Scientist: The surface this antibody Fv covers is a stretch of strands, their connecting turn and a neighbouring loop rich in arginine and glycine, on a bacterial DUF1488 domain-containing protein.

The target sequence is: MIEFPNHSRSYDQTRRAVRFWGYDSAIEASFFVTEGALKRLQSDAYLDEPGLLHAFDANRDRICAAAARVYVRGSRGSYDLVAANF

The starting design is: VH: EVTLKESGPALVKPTQTLTLTCTFSGFGSIVAEQEVGWIRQPPGKALEWLANIFESDTQSYNPSLKNRLTISKDTSKNQVVLTMTNMDPVDTATYYCARADLGYFDVWGQGTMVTVSS VL: DIQMTQSPSSLSASVGDRVTITCLASEDINGWLAWYQQKPGKAPKLLIYTASKLESGVPSRFSGSGSGTDYTLTISSLQPEDFATYYCQQPWGNPLTFGGGTKVEIK

The two are predicted to dock like this:
């Protein structure tokens, strides 16, 4: 089962998304949650970097649960969480 | 296309600290966004994993060598650096850096031979 | 530690032969298994990841299979350029571990 013990995250301006990481045993998998998904989770979110990071932090449990549902073992690259995932 | 090149001393005396540098070059590769590992191979022997540094900058070390290893990224130079303390003749090996994706090493440097001898 | 036991340690085969190499993990690695090819004096090259997925640019005569603890690399028709040592590797457990290698020699 993939877990999310690392609470670090970063804003990716080009993707307009927050990057975060999950761990499947010794493996690190990379995830993005889009601005649209964050706005759906927190409709009053400011759309600048601090606002999106705050929205991420406030909704981390739901975001990590959605990430676990889309995670596929052995699928290289990163995973995008969009509004439809919530 | 990404290429990796190891650099460091070819000869190290016992007890000295080894510092190895992995330089990334080529189209579209920025070390800050990469998972990178170090693997060594003694002459005629199997591969041994040493350490990874993840996309998140979290480090993972071989537990048998953890007290002797430090891995870091130098993003200004597009490099990954491995330091190994208290070198011993049994550490004589070819040292490789490699880019990883989910712990699979898909691009390797050519390797650098390090001999530990008096 | 997850031990990776390869067999055979070496083999000799003729061009055109079907070659099978096995890798046994000491515990379930959940399909997290790579195969590498290494030629003398060269760095390893990734062939197969996630037990059965072919890395880009690798000839289709290479295939991987297996699950749980038992994994197999197959070369369906051995070519002269396939003379090499082959390693399995698991990234599932810390430390990441490689098998002892299988040296394939052309008769």

Colleague: HC and LC mark the binder's heavy and light chains, each numbered sequentially rather than by an antibody scheme. All structures and binding effects here are computed, not measured.

Scientist: The first trial pairs LC T50A with LC P91G. LC Thr50 hydrogen-bonds to the backbone of target Gly74, and LC Pro91 rests on target Ile27. What is your best estimate: is binding strengthened, weakened or preserved?

Colleague: Greatly weakened, by this estimate, so the start remains the working design. No reliable binding pose emerges. Losing the hydroxyl or proline's rigidity could be responsible.

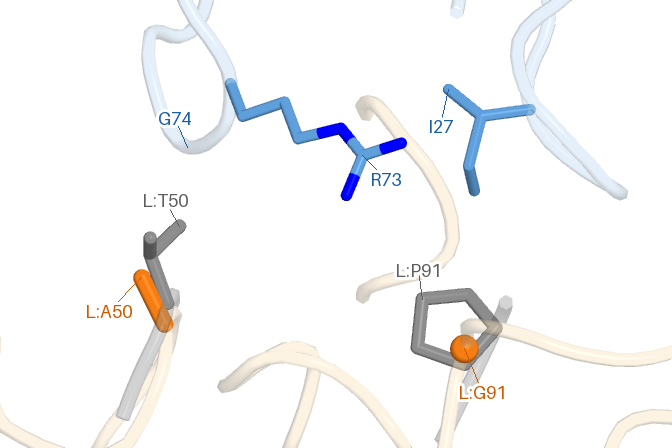
LC T50A and LC P91G near target Ile27, Arg73 and Gly74, with old side chains gray, new ones orange and target residues blue. Only one of the repeated predictions is pictured each time, with dashes for its possible hydrogen bonds; the discussion ignores those that don't recur across predictions.

Scientist: HC Phe54 lies against target Glu28, and LC Tyr49 against target Arg76. Does HC F54L with LC Y49F impair predicted binding?

Colleague: Yes, severely. The model cannot place this variant with confidence, so contacts cannot tell us whether the missing ring or the missing hydroxyl matters more.

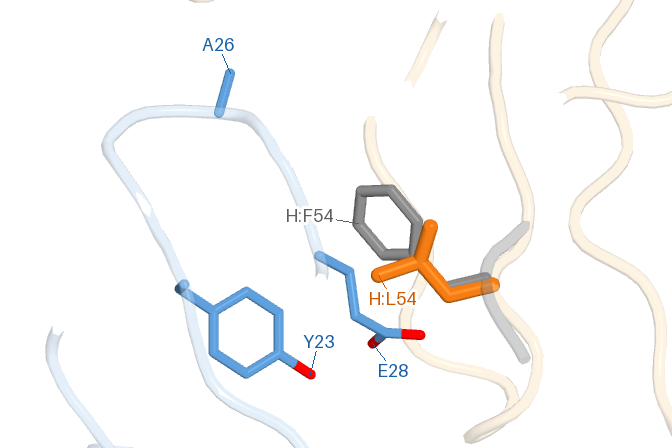
HC F54L, laid onto the earlier pose, with target Tyr23, Ala26 and Glu28.

Scientist: HC Ser56 touches target Trp21 and hydrogen-bonds to target Tyr23 and Glu28, while HC Asp106 forms a salt bridge with target Arg76. Does HC S56D with HC D106G enhance modelled affinity?

Colleague: No, it is sharply diminished, and the pose is uncertain. Aspartate may repel target Glu28, and glycine cannot form a salt bridge, but the effects are inseparable here.

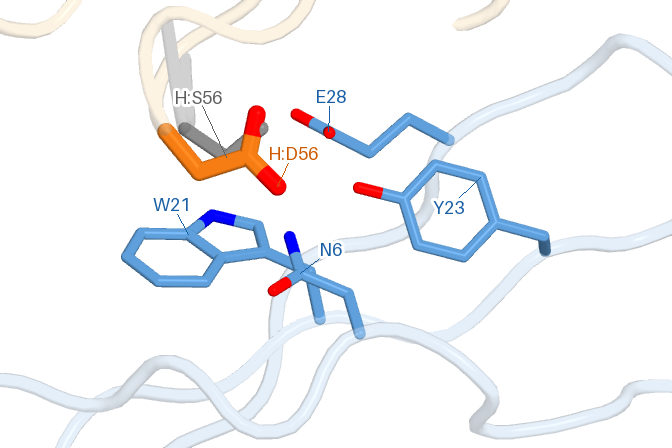
HC S56D, laid onto the earlier pose, with target Asn6, Trp21, Tyr23 and Glu28.

Scientist: HC S56Y replaces the same serine, and HC T58S a threonine that only grazes target Asn6, Tyr23 and Glu28. How would you estimate their joint effect?

Colleague: Binding is predicted to weaken greatly, again without a trustworthy pose. Tyrosine may crowd the serine's site, though the other mutation could contribute.

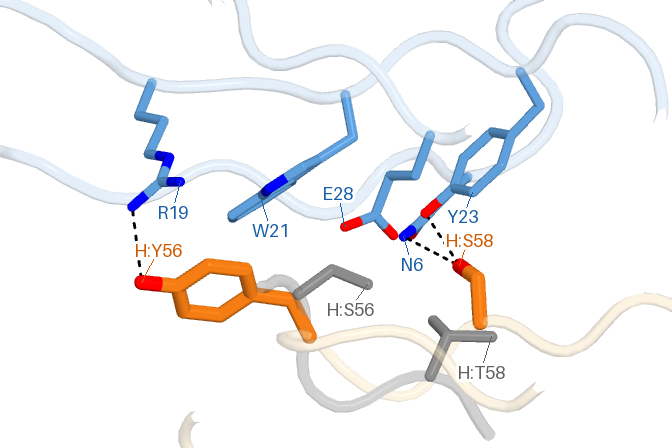
HC S56Y and HC T58S with target Asn6, Arg19, Trp21, Tyr23 and Glu28.

Scientist: HC Leu102 contacts target Ile27, Ala29 and Arg76, and LC Glu55 pairs with that arginine's charge. Are HC L102R and LC E55G together expected to impair binding?

Colleague: Yes, badly. The pose shifts, HC Arg102 merely brushes target Ala26, LC Gly55 has no lasting contact, and HC Asp101 lets go of target Arg76 and Gly77. Adding positive charge while removing negative charge probably suits this arginine-bearing loop poorly.

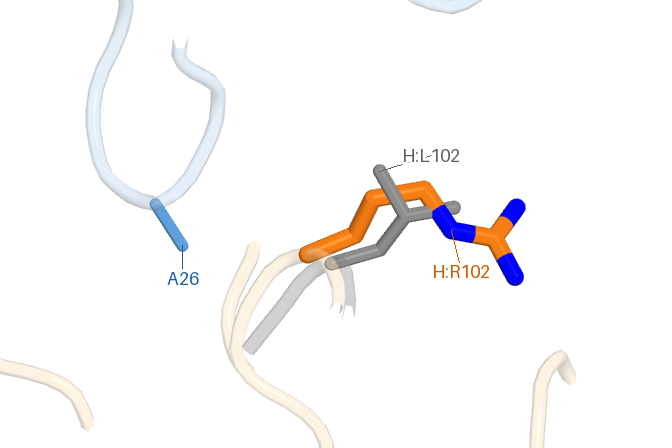
HC L102R near target Ala26, with the old binder laid onto the new pose.

Scientist: HC S56I alone replaces the serine bonded to target Tyr23 and Glu28. Is computed affinity enhanced over the working design?

Colleague: No, diminished. Isoleucine sits against target Trp21 and Glu28 without the serine's hydrogen bonds. In a shifted pose, HC Thr58 gains bonds to target Asn6 and Tyr23, but HC Glu55 loses its bonds to target Arg19, Glu28 and Ser30. A small polar residue seems to fit better.

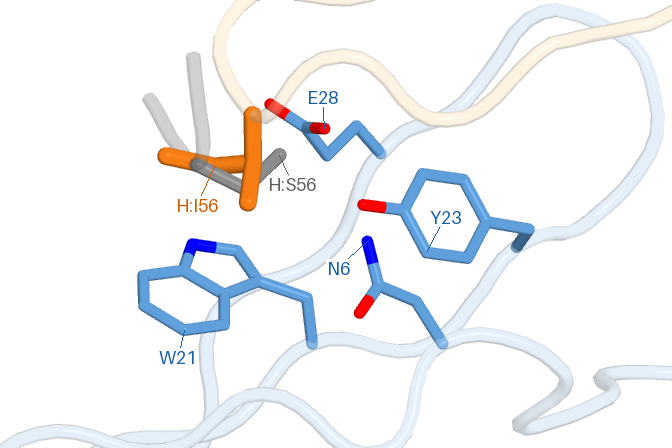
HC S56I with target Asn6, Trp21, Tyr23 and Glu28.

Scientist: LC Lys53 hydrogen-bonds to the backbone of target Gly74. Would you estimate that LC K53L strengthens, weakens or preserves binding?

Colleague: Preserves it, by this estimate. Leucine scarcely reaches that glycine, suggesting the bond is dispensable. The working design keeps lysine.

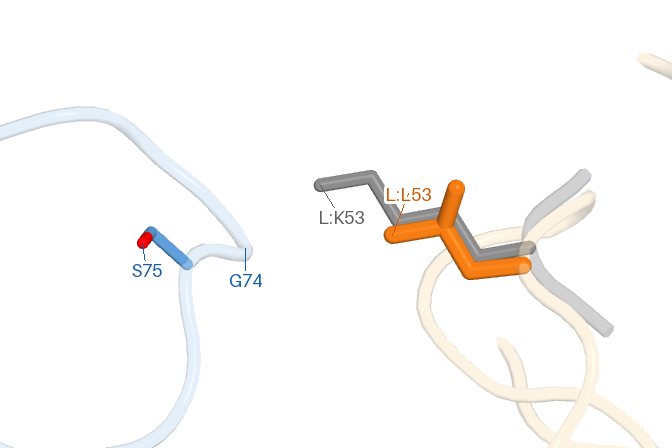
LC K53L with target Gly74 and Ser75.

Scientist: HC L102Q changes the leucine lying against target Ile27, Ala29 and Arg76. Does it impair predicted binding?

Colleague: No, it improves predicted binding and enters the working design. Glutamine still touches target Ile27 and adds a hydrogen bond to the backbone of target Ser75, although HC Glu55 loses its salt bridge to target Arg19. An uncharged amide probably suits this border between a hydrophobic side chain and exposed backbone.

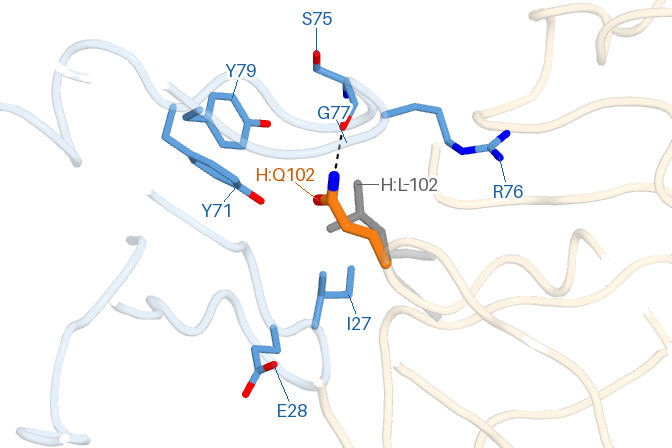
HC L102Q with target Ile27, Glu28, Tyr71, Ser75, Arg76, Gly77 and Tyr79.

Scientist: LC Trp32 covers target Ile27, Arg73 and Gly74. Does the LC W32V variant show enhanced modelled affinity?

Colleague: Yes, enhanced, and the mutation is carried forward. Valine retains contact with target Ile27 and Arg73. HC Gln102 gains a bond to the backbone of target Gly77, while HC Tyr104 settles back against target Arg76 and LC Asn30 against target Arg73. Less bulk may let the target loop seat better.

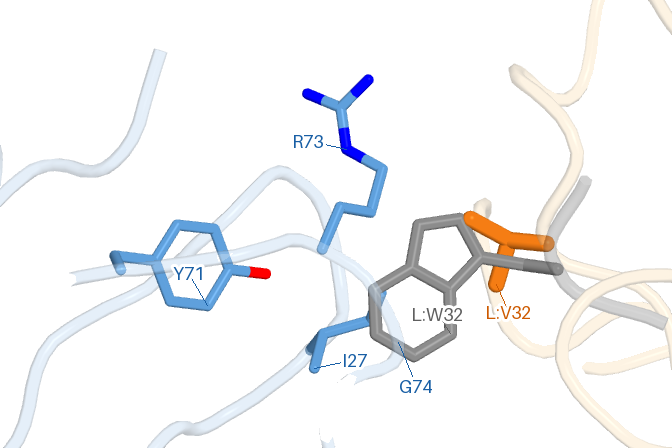
LC W32V with target Ile27, Tyr71, Arg73 and Gly74.

Scientist: LC Tyr49 touches target Arg76. LC Trp92 lies against target Asp24, Ser25 and Arg73, its backbone bonding to target Ser25 and Ala26. What is your estimate for LC Y49I with LC W92L?

Colleague: Weaker binding, by this estimate. Isoleucine still meets target Arg76, but leucine keeps only the packing against target Ser25 and the backbone bond to target Ala26. HC Gln102 and HC Tyr104 also lose loop contacts. Reduced aromatic surface at either position could explain it.

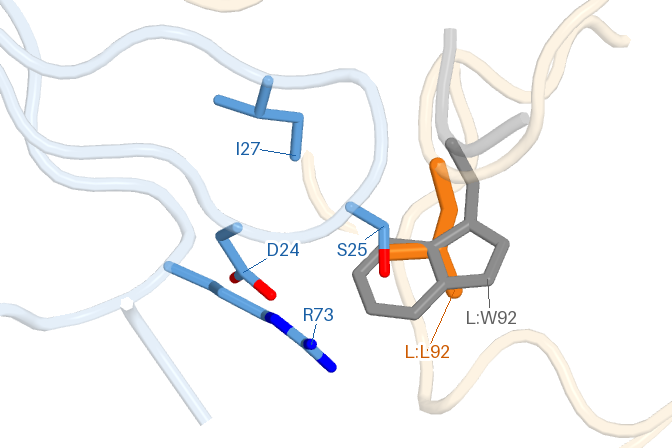
LC W92L with target Asp24, Ser25, Ile27 and Arg73.

Scientist: LC Asn30 leans on target Arg73. Is LC N30M expected to impair binding?

Colleague: No, predicted binding is left intact. Methionine makes the same contact, so the amide appears unnecessary. With no gain, asparagine stays.

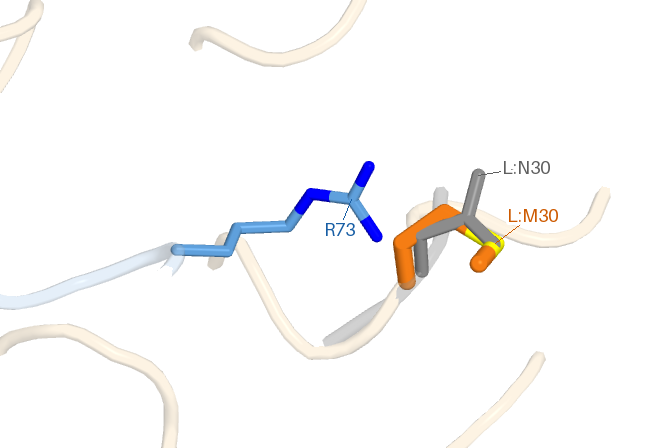
LC N30M with target Arg73.

Scientist: In the working design, HC Glu55 again bridges to target Arg19 and bonds to target Ser30. Its backbone bonds to target Glu28, whose like charge lies close by. HC Gly103 has no stable contact. Does HC E55S with HC G103N enhance computed affinity?

Colleague: Yes, enhanced, and both mutations are kept. HC Ser55 retains the backbone bond and hydrogen-bonds to target Arg19, Trp21, Glu28 and Ser30. HC Asn103 bonds to the backbone of target Ala26. HC Gln102 gains contacts with target Arg76 and Tyr79, while LC Val32 leaves target Ile27. Relieved repulsion and new hydrogen bonds may both help, but neither mutation can be credited alone.

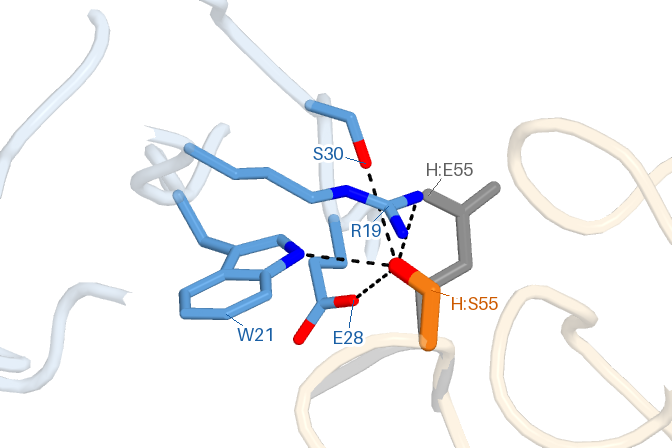
HC E55S with target Arg19, Trp21, Glu28 and Ser30.

Scientist: LC Val32 now touches target Arg73, and LC Thr50 bonds to the backbone of target Gly74. Would you expect LC V32Y with LC T50V to strengthen, weaken or preserve binding?

Colleague: Weaken it, by this estimate. Tyrosine contacts target Ile27 and Arg73 and bonds to target Tyr71 and Gly74. However, LC Val50 touches that glycine without bonding, and HC Gln102 trades target Arg76 and Tyr79 for Ser75. Renewed bulk or the lost threonine hydroxyl may outweigh the added contacts.

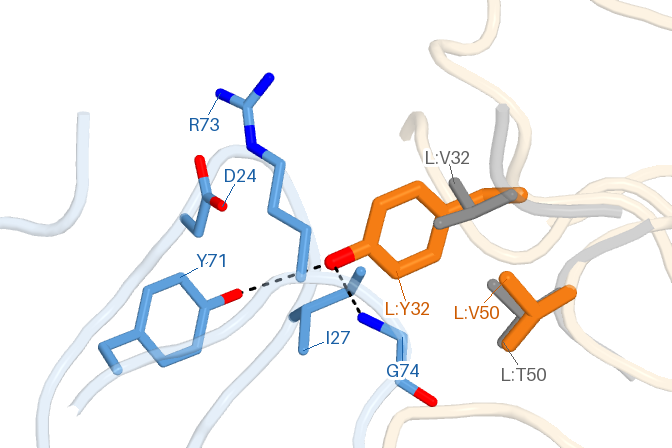
LC V32Y and LC T50V with target Asp24, Ile27, Tyr71, Arg73 and Gly74.

Scientist: HC Asp106 and LC Glu55 form salt bridges with target Arg76. Does HC D106Y with LC E55W impair modelled binding?

Colleague: No, it stays about level, and the working design is unchanged. Tryptophan lies against the arginine, tyrosine finds no steady partner, and even HC Asp101 loses a salt bridge to that arginine. Aromatic packing may compensate, though the contacts do not fully explain such tolerance.

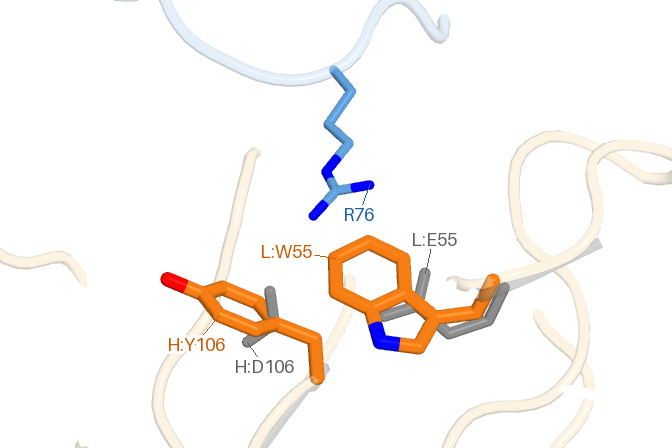
LC E55W and HC D106Y with target Arg76.

Scientist: LC W92Y changes the ring against target Asp24, Ser25 and Arg73. Is predicted affinity enhanced?

Colleague: No, comparable, so tryptophan stays. Tyrosine loses target Asp24 but keeps the other packing and the backbone bonds, suggesting that a smaller aromatic ring suffices.

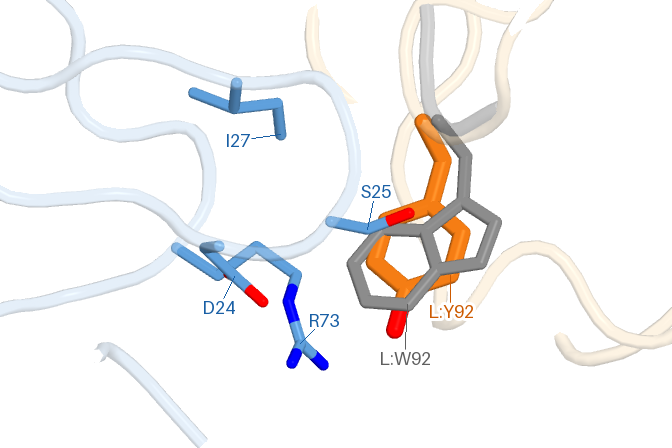
LC W92Y with target Asp24, Ser25, Ile27 and Arg73.

Scientist: HC Ser56 still touches target Trp21 and bonds to target Tyr23 and Glu28. What is your estimate for HC S56Y alone?

Colleague: It weakens predicted binding. Tyrosine rests against target Ser8 and Trp21 without those bonds. HC Glu33 gains contacts with target Ser10, Arg19 and Trp21, but HC Ser55 loses its bonds to target Arg19 and Ser30. As with isoleucine, a larger residue seems to disrupt its neighbour's bonding too.

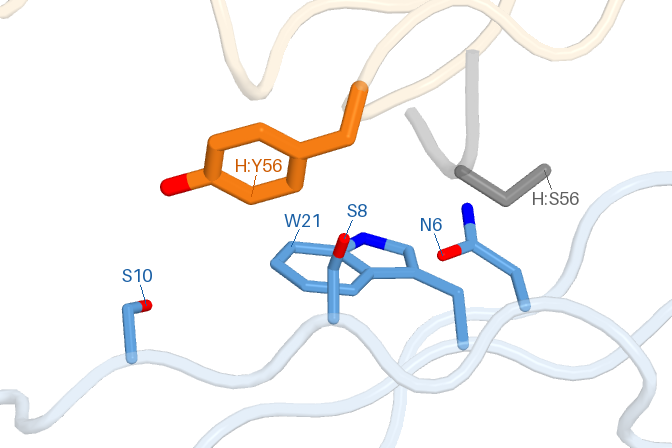
HC S56Y near target Asn6, Ser8, Ser10 and Trp21, with the old binder laid onto the new pose.

Scientist: Which design is best overall?

Colleague: The one carrying HC E55S, HC L102Q, HC G103N and LC W32V. It is predicted to bind far better than the start, with a confidently modelled interface.

Its sequence is: VH: EVTLKESGPALVKPTQTLTLTCTFSGFGSIVAEQEVGWIRQPPGKALEWLANIFSSDTQSYNPSLKNRLTISKDTSKNQVVLTMTNMDPVDTATYYCARADQNYFDVWGQGTMVTVSS VL: DIQMTQSPSSLSASVGDRVTITCLASEDINGVLAWYQQKPGKAPKLLIYTASKLESGVPSRFSGSGSGTDYTLTISSLQPEDFATYYCQQPWGNPLTFGGGTKVEIK

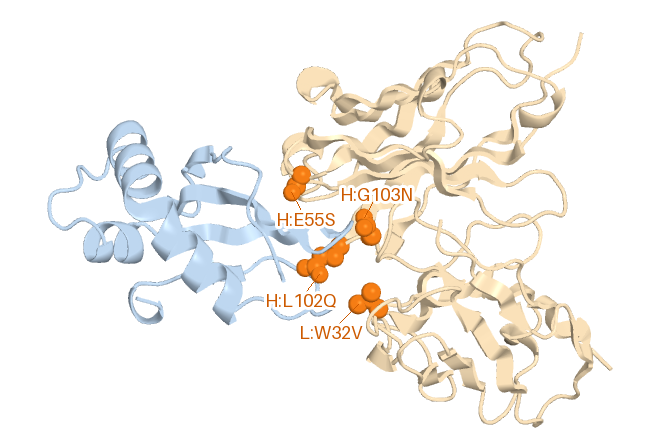
The whole final complex, with the target pale blue, the binder pale orange and side chains that differ from the start as orange spheres.

Scientist: What does this target want from a binder?

Colleague: Along the strands around target Trp21 and Glu28, the predictions favor small hydrogen-bonding side chains, as in HC Ser55 and HC Ser56. Between the turn and the loop they favor neutral amides that reach the target backbone, as in HC Gln102 and HC Asn103, although HC Ser55 and HC Asn103 are supported only as a pair.

Near target Arg73, they favor compact LC Val32 and an aromatic ring at LC position 92, with LC Thr50 bonding to the adjacent glycine. Target Arg76 accepts acidic and aromatic partners, and LC positions 30 and 53 tolerate the hydrophobic replacements tried.

They argue against bulk at HC position 56 and LC position 32. On the less certain evidence of paired mutations, they also discourage positive charge at HC position 102, acids beside target Glu28, and replacing HC Phe54, LC Tyr49 or LC Pro91.